# Reading an antibody interface on RsfS

The surface this antibody covers on the ribosomal silencing factor RsfS spans a threonine-rich loop, strands bearing hydrophobic and acidic side chains, and a helical stretch rich in aromatic residues.

Target sequence: MAISADTTLLELASTALDDGKAKDMVTLDVRALTTVTDHMLICSGTSQRHVKSLAENLVKTCKDAGYQPSGIEGLDEGEWVLVDLGGVVAHVMQPQARAFYQLEKLWSMGPSSMDDSQADDAEIQE

Starting antibody Fv: VH: QVQLQQSGPRLVRPSQTLSLTCAISGDSVSTELMAWSWIRQSPSRGLEWLGRTFYNKEWVNDYAVSVKSRITVNPDTSRNQFTLQLNSVTPEDTALYYCARGIVKTDEFDIWGQGTLVTVSS VL: QSALTQPASVSGSPGQSITISCTGTSSDSSASVYFSWYQQHPDKAPKVLLYEDSKRPSGVSSRFSGSKSGNTASLTISGLQAEDQADYHCSSFYFFIGLVFGGGTKLTVL

Structure prediction before any mutation:
Amino acid sequence: MAISADTTLLELASTALDDGKAKDMVTLDVRALTTVTDHMLICSGTSQRHVKSLAENLVKTCKDAGYQPSGIEGLDEGEWVLVDLGGVVAHVMQPQARAFYQLEKLWSMGPSSMDDSQADDAEIQE
Amino acid sequence: QVQLQQSGPRLVRPSQTLSLTCAISGDSVSTELMAWSWIRQSPSRGLEWLGRTFYNKEWVNDYAVSVKSRITVNPDTSRNQFTLQLNSVTPEDTALYYCARGIVKTDEFDIWGQGTLVTVSS
Amino acid sequence: QSALTQPASVSGSPGQSITISCTGTSSDSSASVYFSWYQQHPDKAPKVLLYEDSKRPSGVSSRFSGSKSGNTASLTISGLQAEDQADYHCSSFYFFIGLVFGGGTKLTVL
């Protein structure tokens, strides 16, 4: 994919995971909850091998586009792989690990925060 | 002038549940994006963050992975306090337990309770 | 063993500057973006000195400063005073663990 200078790291990482057929991908804006990163991508792989392949492809794609990963953890186990890209942290997980750790509940801003943003946009039109 | 006052038993038997309470004055447990944490300290392991609860449109819990299967941190808005429950304790859970207030985003703990030494022993 | 490594002890004379280091355990620990520092006198709860590597809360002396290079954070205490004799703990967040404290450094003022 030809990426313009304005293309965000989040779009690149999301595309790489989608190309690898990641399941149930969720993007979370975590800027109000932590200083560690701006966004989290959480997705599932269907097996240990698929999880490892998703993480490896993500790392390669981001490196090729000039985004050096700060770190990768859990790759050998292939149950929960964390890829730290700085402004984005990707969590590639087998479904059982994802259900156990419940990262989405922890890191969600909640539907009302998103709804409030859209409602504020509607009020501005007036 | 925010203060945290701890209470709870100092001796717990192995396999039982350790329960501690932290009463808050000068602030509300439901203050948006203010975290209420439990931290313990032992000579062998130093300071260990155990977990926190905070309010962000709903109550959220965030637990250290090492204790996630055994821990519950609950707010009590009517009494303006929060509690620690740690199940299935062993002697390795013997420690000085602190409650602490911090900012959710930065995890800086600016107010601490007085500490409660809990011994897990038969 | 903590994911954050601190020296067990450091010492200095009154008026000197000393530095305490805090290092993540591996290249993967470079995910530790921000460090905090706590001072703890005997039989007392820790007190926050620095957060986000170098920011001081209100009421903390400017003699305490912080920096970071790679995965190593440093706490520097200038103009060392007898009251600075205490334990010092760093902390940082790790996704696979949660919030982590270093093992602590005992500072002795000679």

HC and LC mark the antibody's heavy and light chains, and unmarked residues belong to the target. Numbering is sequential along each chain. All structures and binding changes come from computer predictions of each variant, not from measurements.

## 1. LC Ser29 and LC Val33

What happens when we change LC serine 29 to phenylalanine and LC valine 33 to glycine? Predicted binding is about the same, so the starting design remains our reference, the best so far. The new ring rests against Glu73, which serine only grazed, while glycine gives up valine's packing on Val36. The effects may cancel.

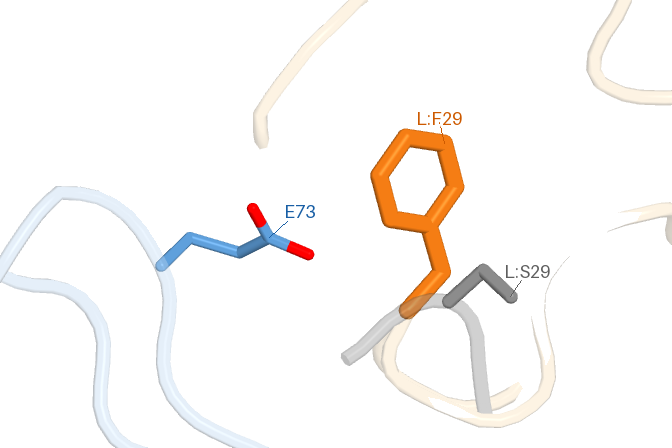
LC serine 29 to phenylalanine beside Glu73, with the old side chain gray, the new one orange and target residues blue. Only one of the repeated predictions is pictured each time, with dashes for its possible hydrogen bonds; only those that persist from model to model count as bonds in the text.

## 2. LC Ser30

Does LC serine 30 to arginine make a difference? The predicted effect is roughly neutral, and the reference stays. Arginine reaches further than serine, packing on Ser70 and forming a salt bridge with Asp84. The cost of desolvating those charges may offset their attraction.

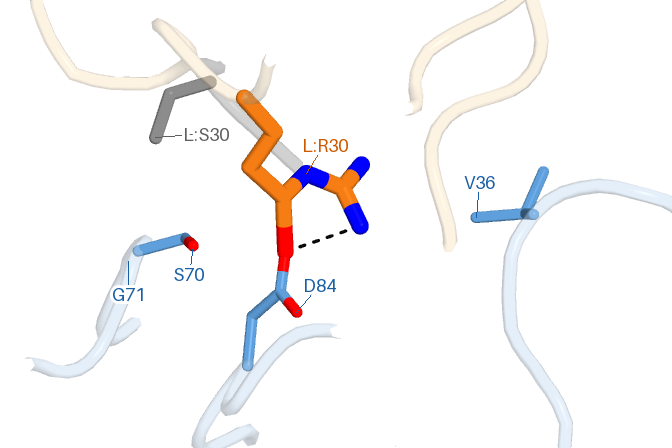
LC serine 30 to arginine, with Val36, Ser70, Gly71 and Asp84.

## 3. HC Leu33

How does HC leucine 33 to methionine fare? It is predicted to weaken binding and is dropped. The leucine only brushes the target's Ala32 and Leu33, and the variant cannot be placed reliably, so the contacts leave this loss unexplained.

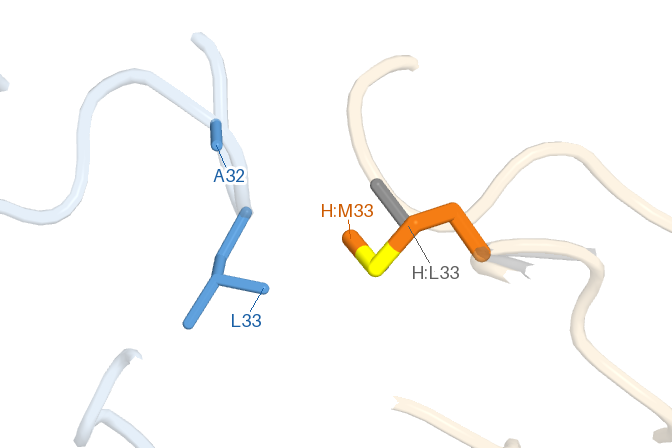
HC leucine 33 to methionine, overlaid on the earlier pose near the target's Ala32 and Leu33.

## 4. LC Phe95 and LC Phe96

What if we change LC phenylalanine 95 to leucine and LC phenylalanine 96 to asparagine? The predicted loss is large, and both rings stay. In the reference, LC Phe95 lies among hydrophobic residues including Val36, Met40, Val89 and Trp107, while LC Phe96 covers Trp80 and Leu82. The variant has no dependable pose. Smaller or more polar side chains probably cover this patch poorly, though we cannot divide the blame.

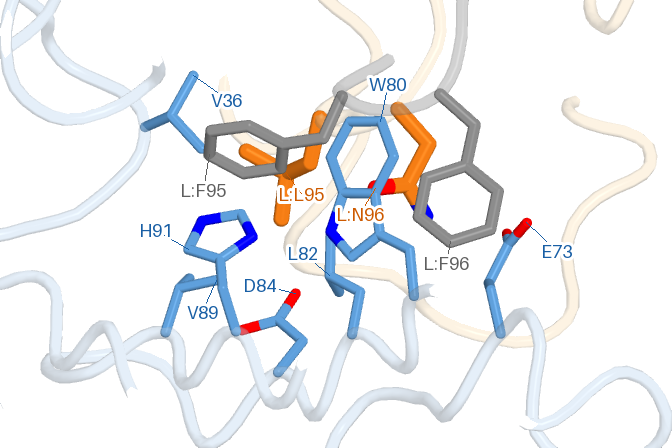
LC phenylalanine 95 to leucine and LC phenylalanine 96 to asparagine, overlaid on the earlier pose near Val36, Trp80, Leu82 and Val89.

## 5. LC Phe93

What does LC phenylalanine 93 to tyrosine do? This variant is predicted to bind more tightly and becomes the reference. The ring keeps Trp107 but leaves Val36. Elsewhere, HC Asn56 gains a hydrogen bond to the Ser108 backbone, and LC Phe95 trades Leu82 and His91 for Thr34. The added hydroxyl has no evident target partner, so the benefit may be indirect.

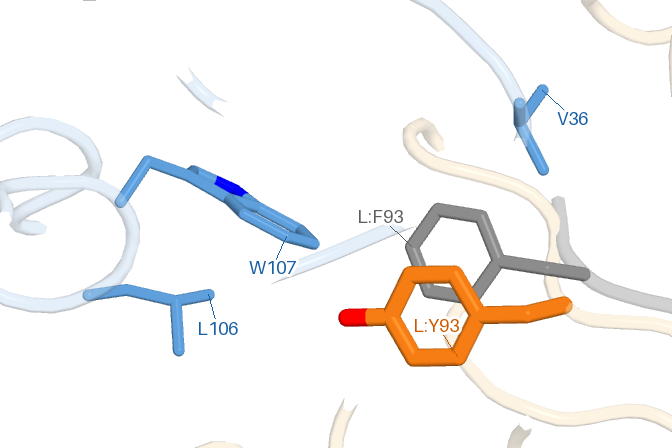
LC phenylalanine 93 to tyrosine, with Val36, Leu106 and Trp107.

## 6. HC Lys105

And HC lysine 105 to histidine? The modelled interaction gets much weaker, so lysine stays. It lies along Leu33, Thr34 and Thr35 and hydrogen-bonds to the Arg31 backbone. The variant's placement is uncertain, but a shorter, mostly neutral ring plausibly cannot do both jobs.

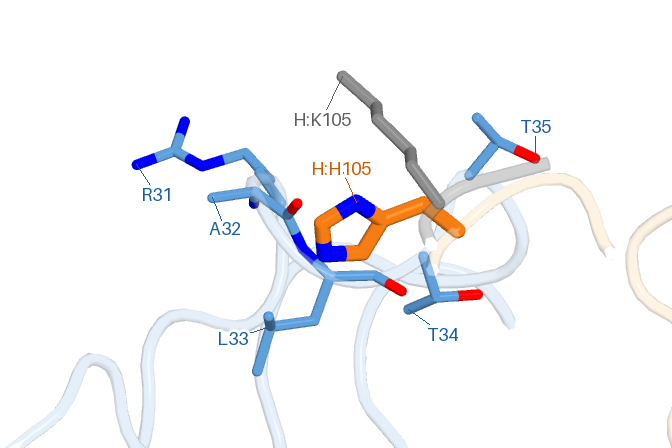
HC lysine 105 to histidine, overlaid on the earlier pose beside Arg31 through Thr35.

## 7. HC Glu108 and LC Phe96

What follows from pairing HC glutamate 108 to alanine with LC phenylalanine 96 to tyrosine? We get a predicted gain, and both substitutions enter the reference. LC Tyr96 keeps the packing on Glu73, Trp80 and Leu82, adds Gly74, and hydrogen-bonds to the Trp80 backbone. HC position 108 has no consistent target contact before or after. The new bond is a plausible explanation, but neither substitution is tested alone.

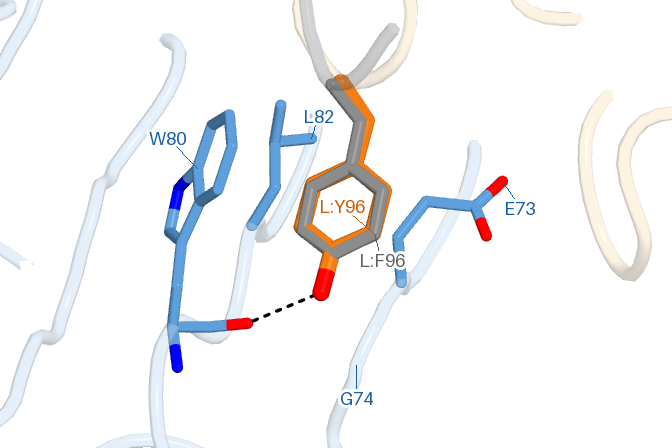
LC phenylalanine 96 to tyrosine, with Glu73, Gly74, Trp80 and Leu82.

## 8. HC Arg52 and LC Tyr96

What about HC arginine 52 to methionine together with LC tyrosine 96 to phenylalanine? The predicted effect is strongly negative, and neither is kept. No reliable pose emerges. Phenylalanine lacks the hydroxyl for bonding to Trp80, yet earlier references accommodate it. That casts some suspicion on losing HC Arg52, although it only skims Trp107.

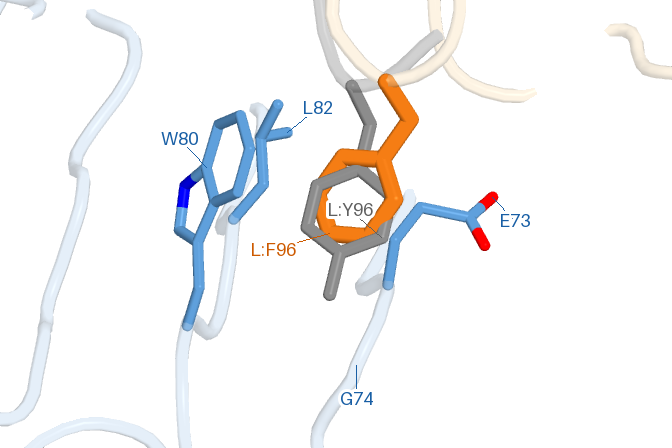
LC tyrosine 96 to phenylalanine, with Glu73, Gly74, Trp80 and Leu82.

## 9. HC Val60

How does the interface respond to HC valine 60 to glutamate? The variant is predicted to bind far more weakly and is set aside. Valine rests on Leu106, a hydrophobic match. A carboxylate probably suits that neighbour poorly, though there is no trustworthy pose to confirm it.

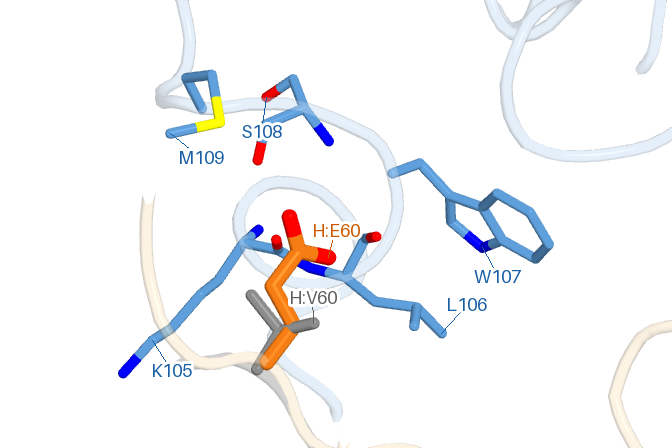
HC valine 60 to glutamate, overlaid on the earlier pose beside the target's Lys105 through Met109.

## 10. HC Lys57

What would you expect from HC lysine 57 to tyrosine? It brings a large predicted loss, leaving the reference unchanged. The lysine makes no persistent target contact in this reference, and the variant's position is unresolved, so the contacts offer no explanation.

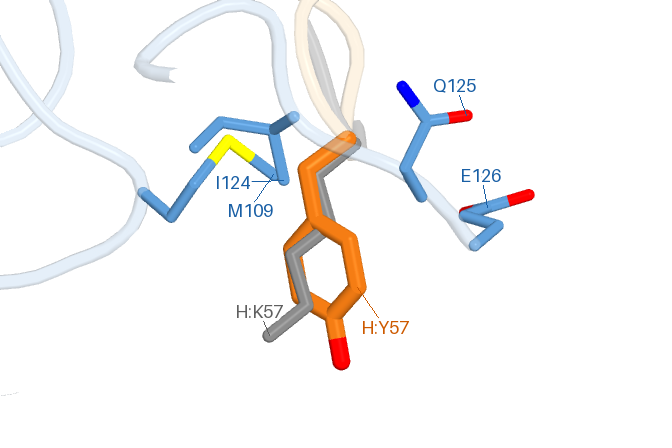
HC lysine 57 to tyrosine, overlaid on the earlier pose near Met109, Ile124, Gln125 and Glu126.

## 11. LC Tyr93 and LC Phe95

Where do LC tyrosine 93 to valine and LC phenylalanine 95 to methionine take us? The modelled interaction gets weaker, and the pair is dropped. Valine loses the ring's contact with Trp107, while methionine leaves the site around Val36 and Met40 for Glu73, Trp80 and Leu82. The antibody shifts, suggesting that one or both rings help position it.

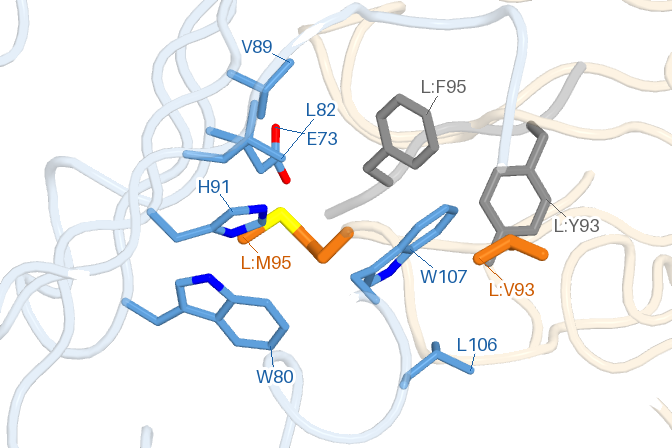
LC tyrosine 93 to valine and LC phenylalanine 95 to methionine, with Glu73, Trp80, Leu82 and Trp107.

## 12. LC Tyr34

What comes of LC tyrosine 34 to aspartate? It is predicted to strengthen binding and joins the reference. Tyrosine packs against Thr35, whereas aspartate hydrogen-bonds to it. A compact acceptor may suit this polar loop residue better than a bulky ring.

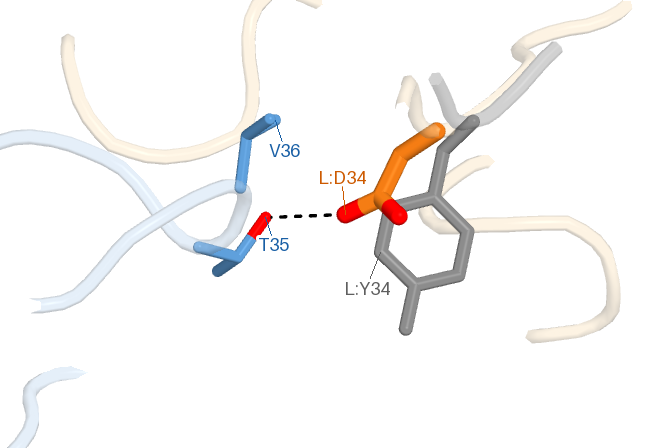
LC tyrosine 34 to aspartate, with Thr35 and Val36.

## 13. LC Ser32

How about LC serine 32 to phenylalanine? The predicted loss is large, so serine stays. It sits at the fringe of Val36, Ser70 and Asp84. With phenylalanine, the antibody adopts a different pose in which the ring finds no lasting partner. Perhaps the original arrangement has no room for it.

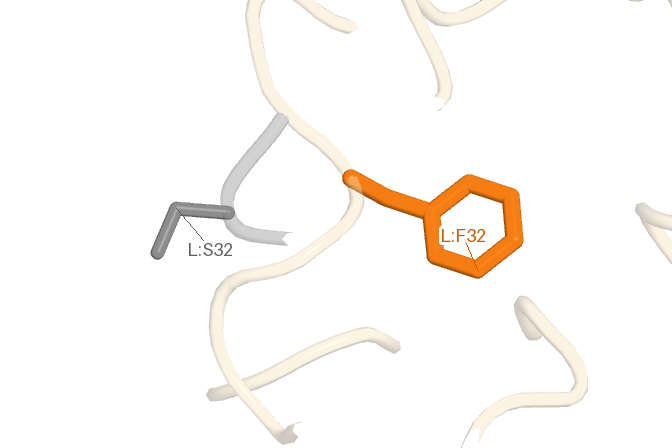
LC serine 32 to phenylalanine, with the earlier binder laid onto the new pose and no target residue near enough to draw.

## 14. HC Asn56

What does HC asparagine 56 to arginine bring? Binding is predicted to weaken sharply, and the reference stands. The hydrogen bond to the Ser108 backbone gives way to packing on Met109, and the pose shifts. Arginine can donate hydrogen bonds too, but may be too long for this one.

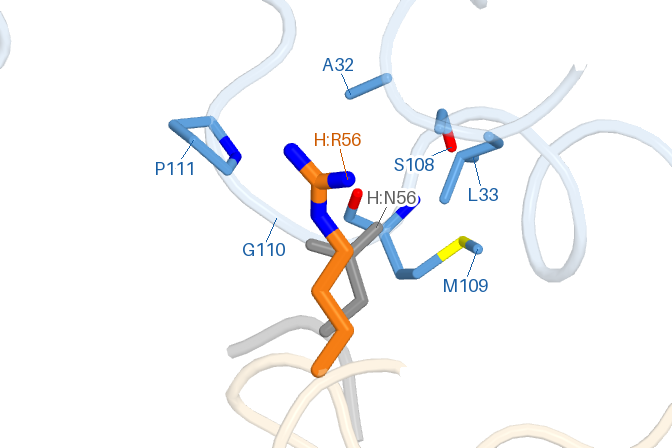
HC asparagine 56 to arginine, with Ser108, Met109 and Gly110.

## 15. HC Asn56 again

And what of HC asparagine 56 to tyrosine? The predicted effect is again strongly negative, so asparagine remains. The ring lies against Ala32 and Gly110, but the Ser108 bond disappears, as does the bond from LC Tyr96 to Trp80. Both replacements suggest that packing cannot stand in for a short, well-placed donor here.

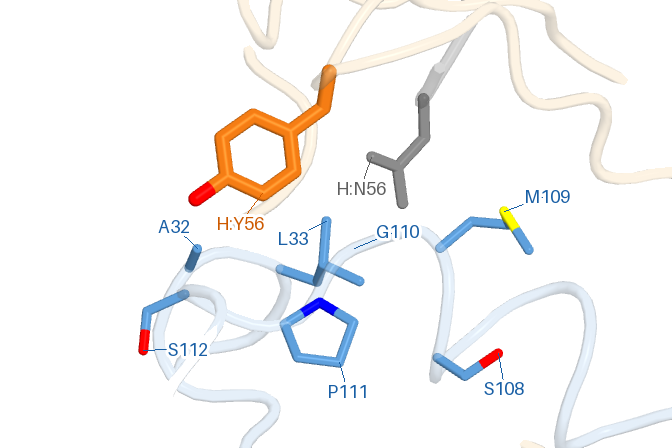
HC asparagine 56 to tyrosine, with Ala32, Ser108, Met109 and Gly110.

## 16. LC Phe95

What happens with LC phenylalanine 95 to tyrosine? The variant is predicted to bind much more weakly and is not kept. The ring retains Met40 and Trp107 but exchanges Thr34, Val36, Thr37 and Val89 for Trp80, Leu82 and His91. The hydroxyl probably fits badly in this largely hydrophobic site and displaces the ring.

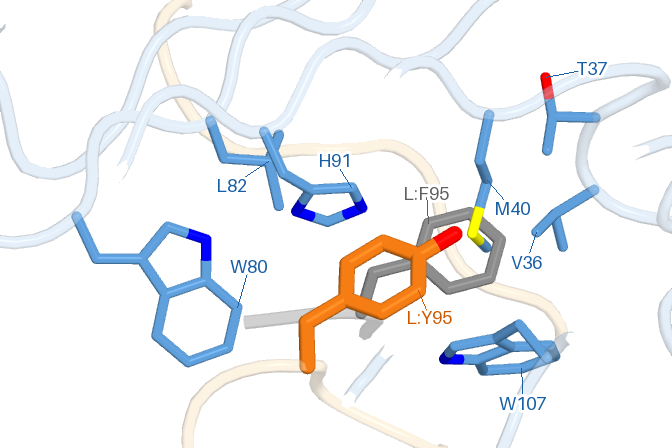
LC phenylalanine 95 to tyrosine, with Val36, Met40, Trp80, His91 and Trp107.

## What this surface asks of a binder

The best design is the reference from round 12, with a large predicted gain over the start. Its new residues are HC Ala108, LC Asp34, LC Tyr93 and LC Tyr96.

Final sequence: VH: QVQLQQSGPRLVRPSQTLSLTCAISGDSVSTELMAWSWIRQSPSRGLEWLGRTFYNKEWVNDYAVSVKSRITVNPDTSRNQFTLQLNSVTPEDTALYYCARGIVKTDAFDIWGQGTLVTVSS VL: QSALTQPASVSGSPGQSITISCTGTSSDSSASVDFSWYQQHPDKAPKVLLYEDSKRPSGVSSRFSGSKSGNTASLTISGLQAEDQADYHCSSYYFYIGLVFGGGTKLTVL

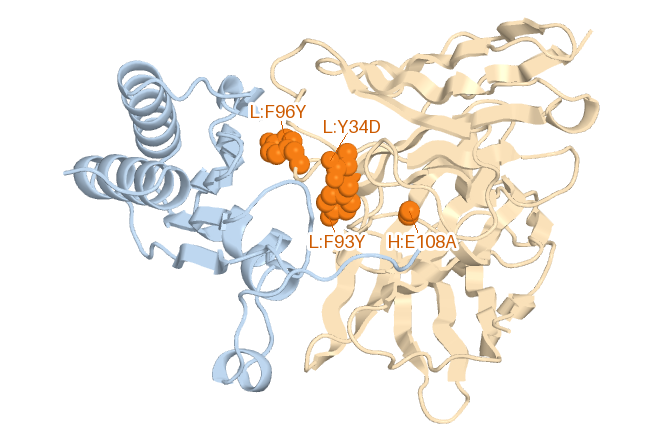
The final complex, with the target pale blue, the binder pale orange and the changed side chains as orange spheres.

The predictions favor an aromatic third LC binding loop, with each ring matched to its site: phenylalanine at LC 95 among Val36, Met40 and Val89, and tyrosine at LC 93 against Trp107. Tyrosine also appears to suit LC 96, where it bonds to the Trp80 backbone, although its predicted gain comes jointly with HC Ala108.

Around that core, they favor polar side chains of suitable reach: LC Asp34 for Thr35, HC Asn56 for the Ser108 backbone and HC Lys105 for the Arg31 backbone. Hydrophobic HC Val60 covers Leu106.

They argue against bulk at LC 32 or HC 56, a negative charge at HC 60, histidine at HC 105, a hydroxyl at LC 95, and replacing pairs of the core rings with nonaromatic side chains. Positions with little contact also deserve care, since the substitutions at HC 33 and HC 57 both bring predicted losses.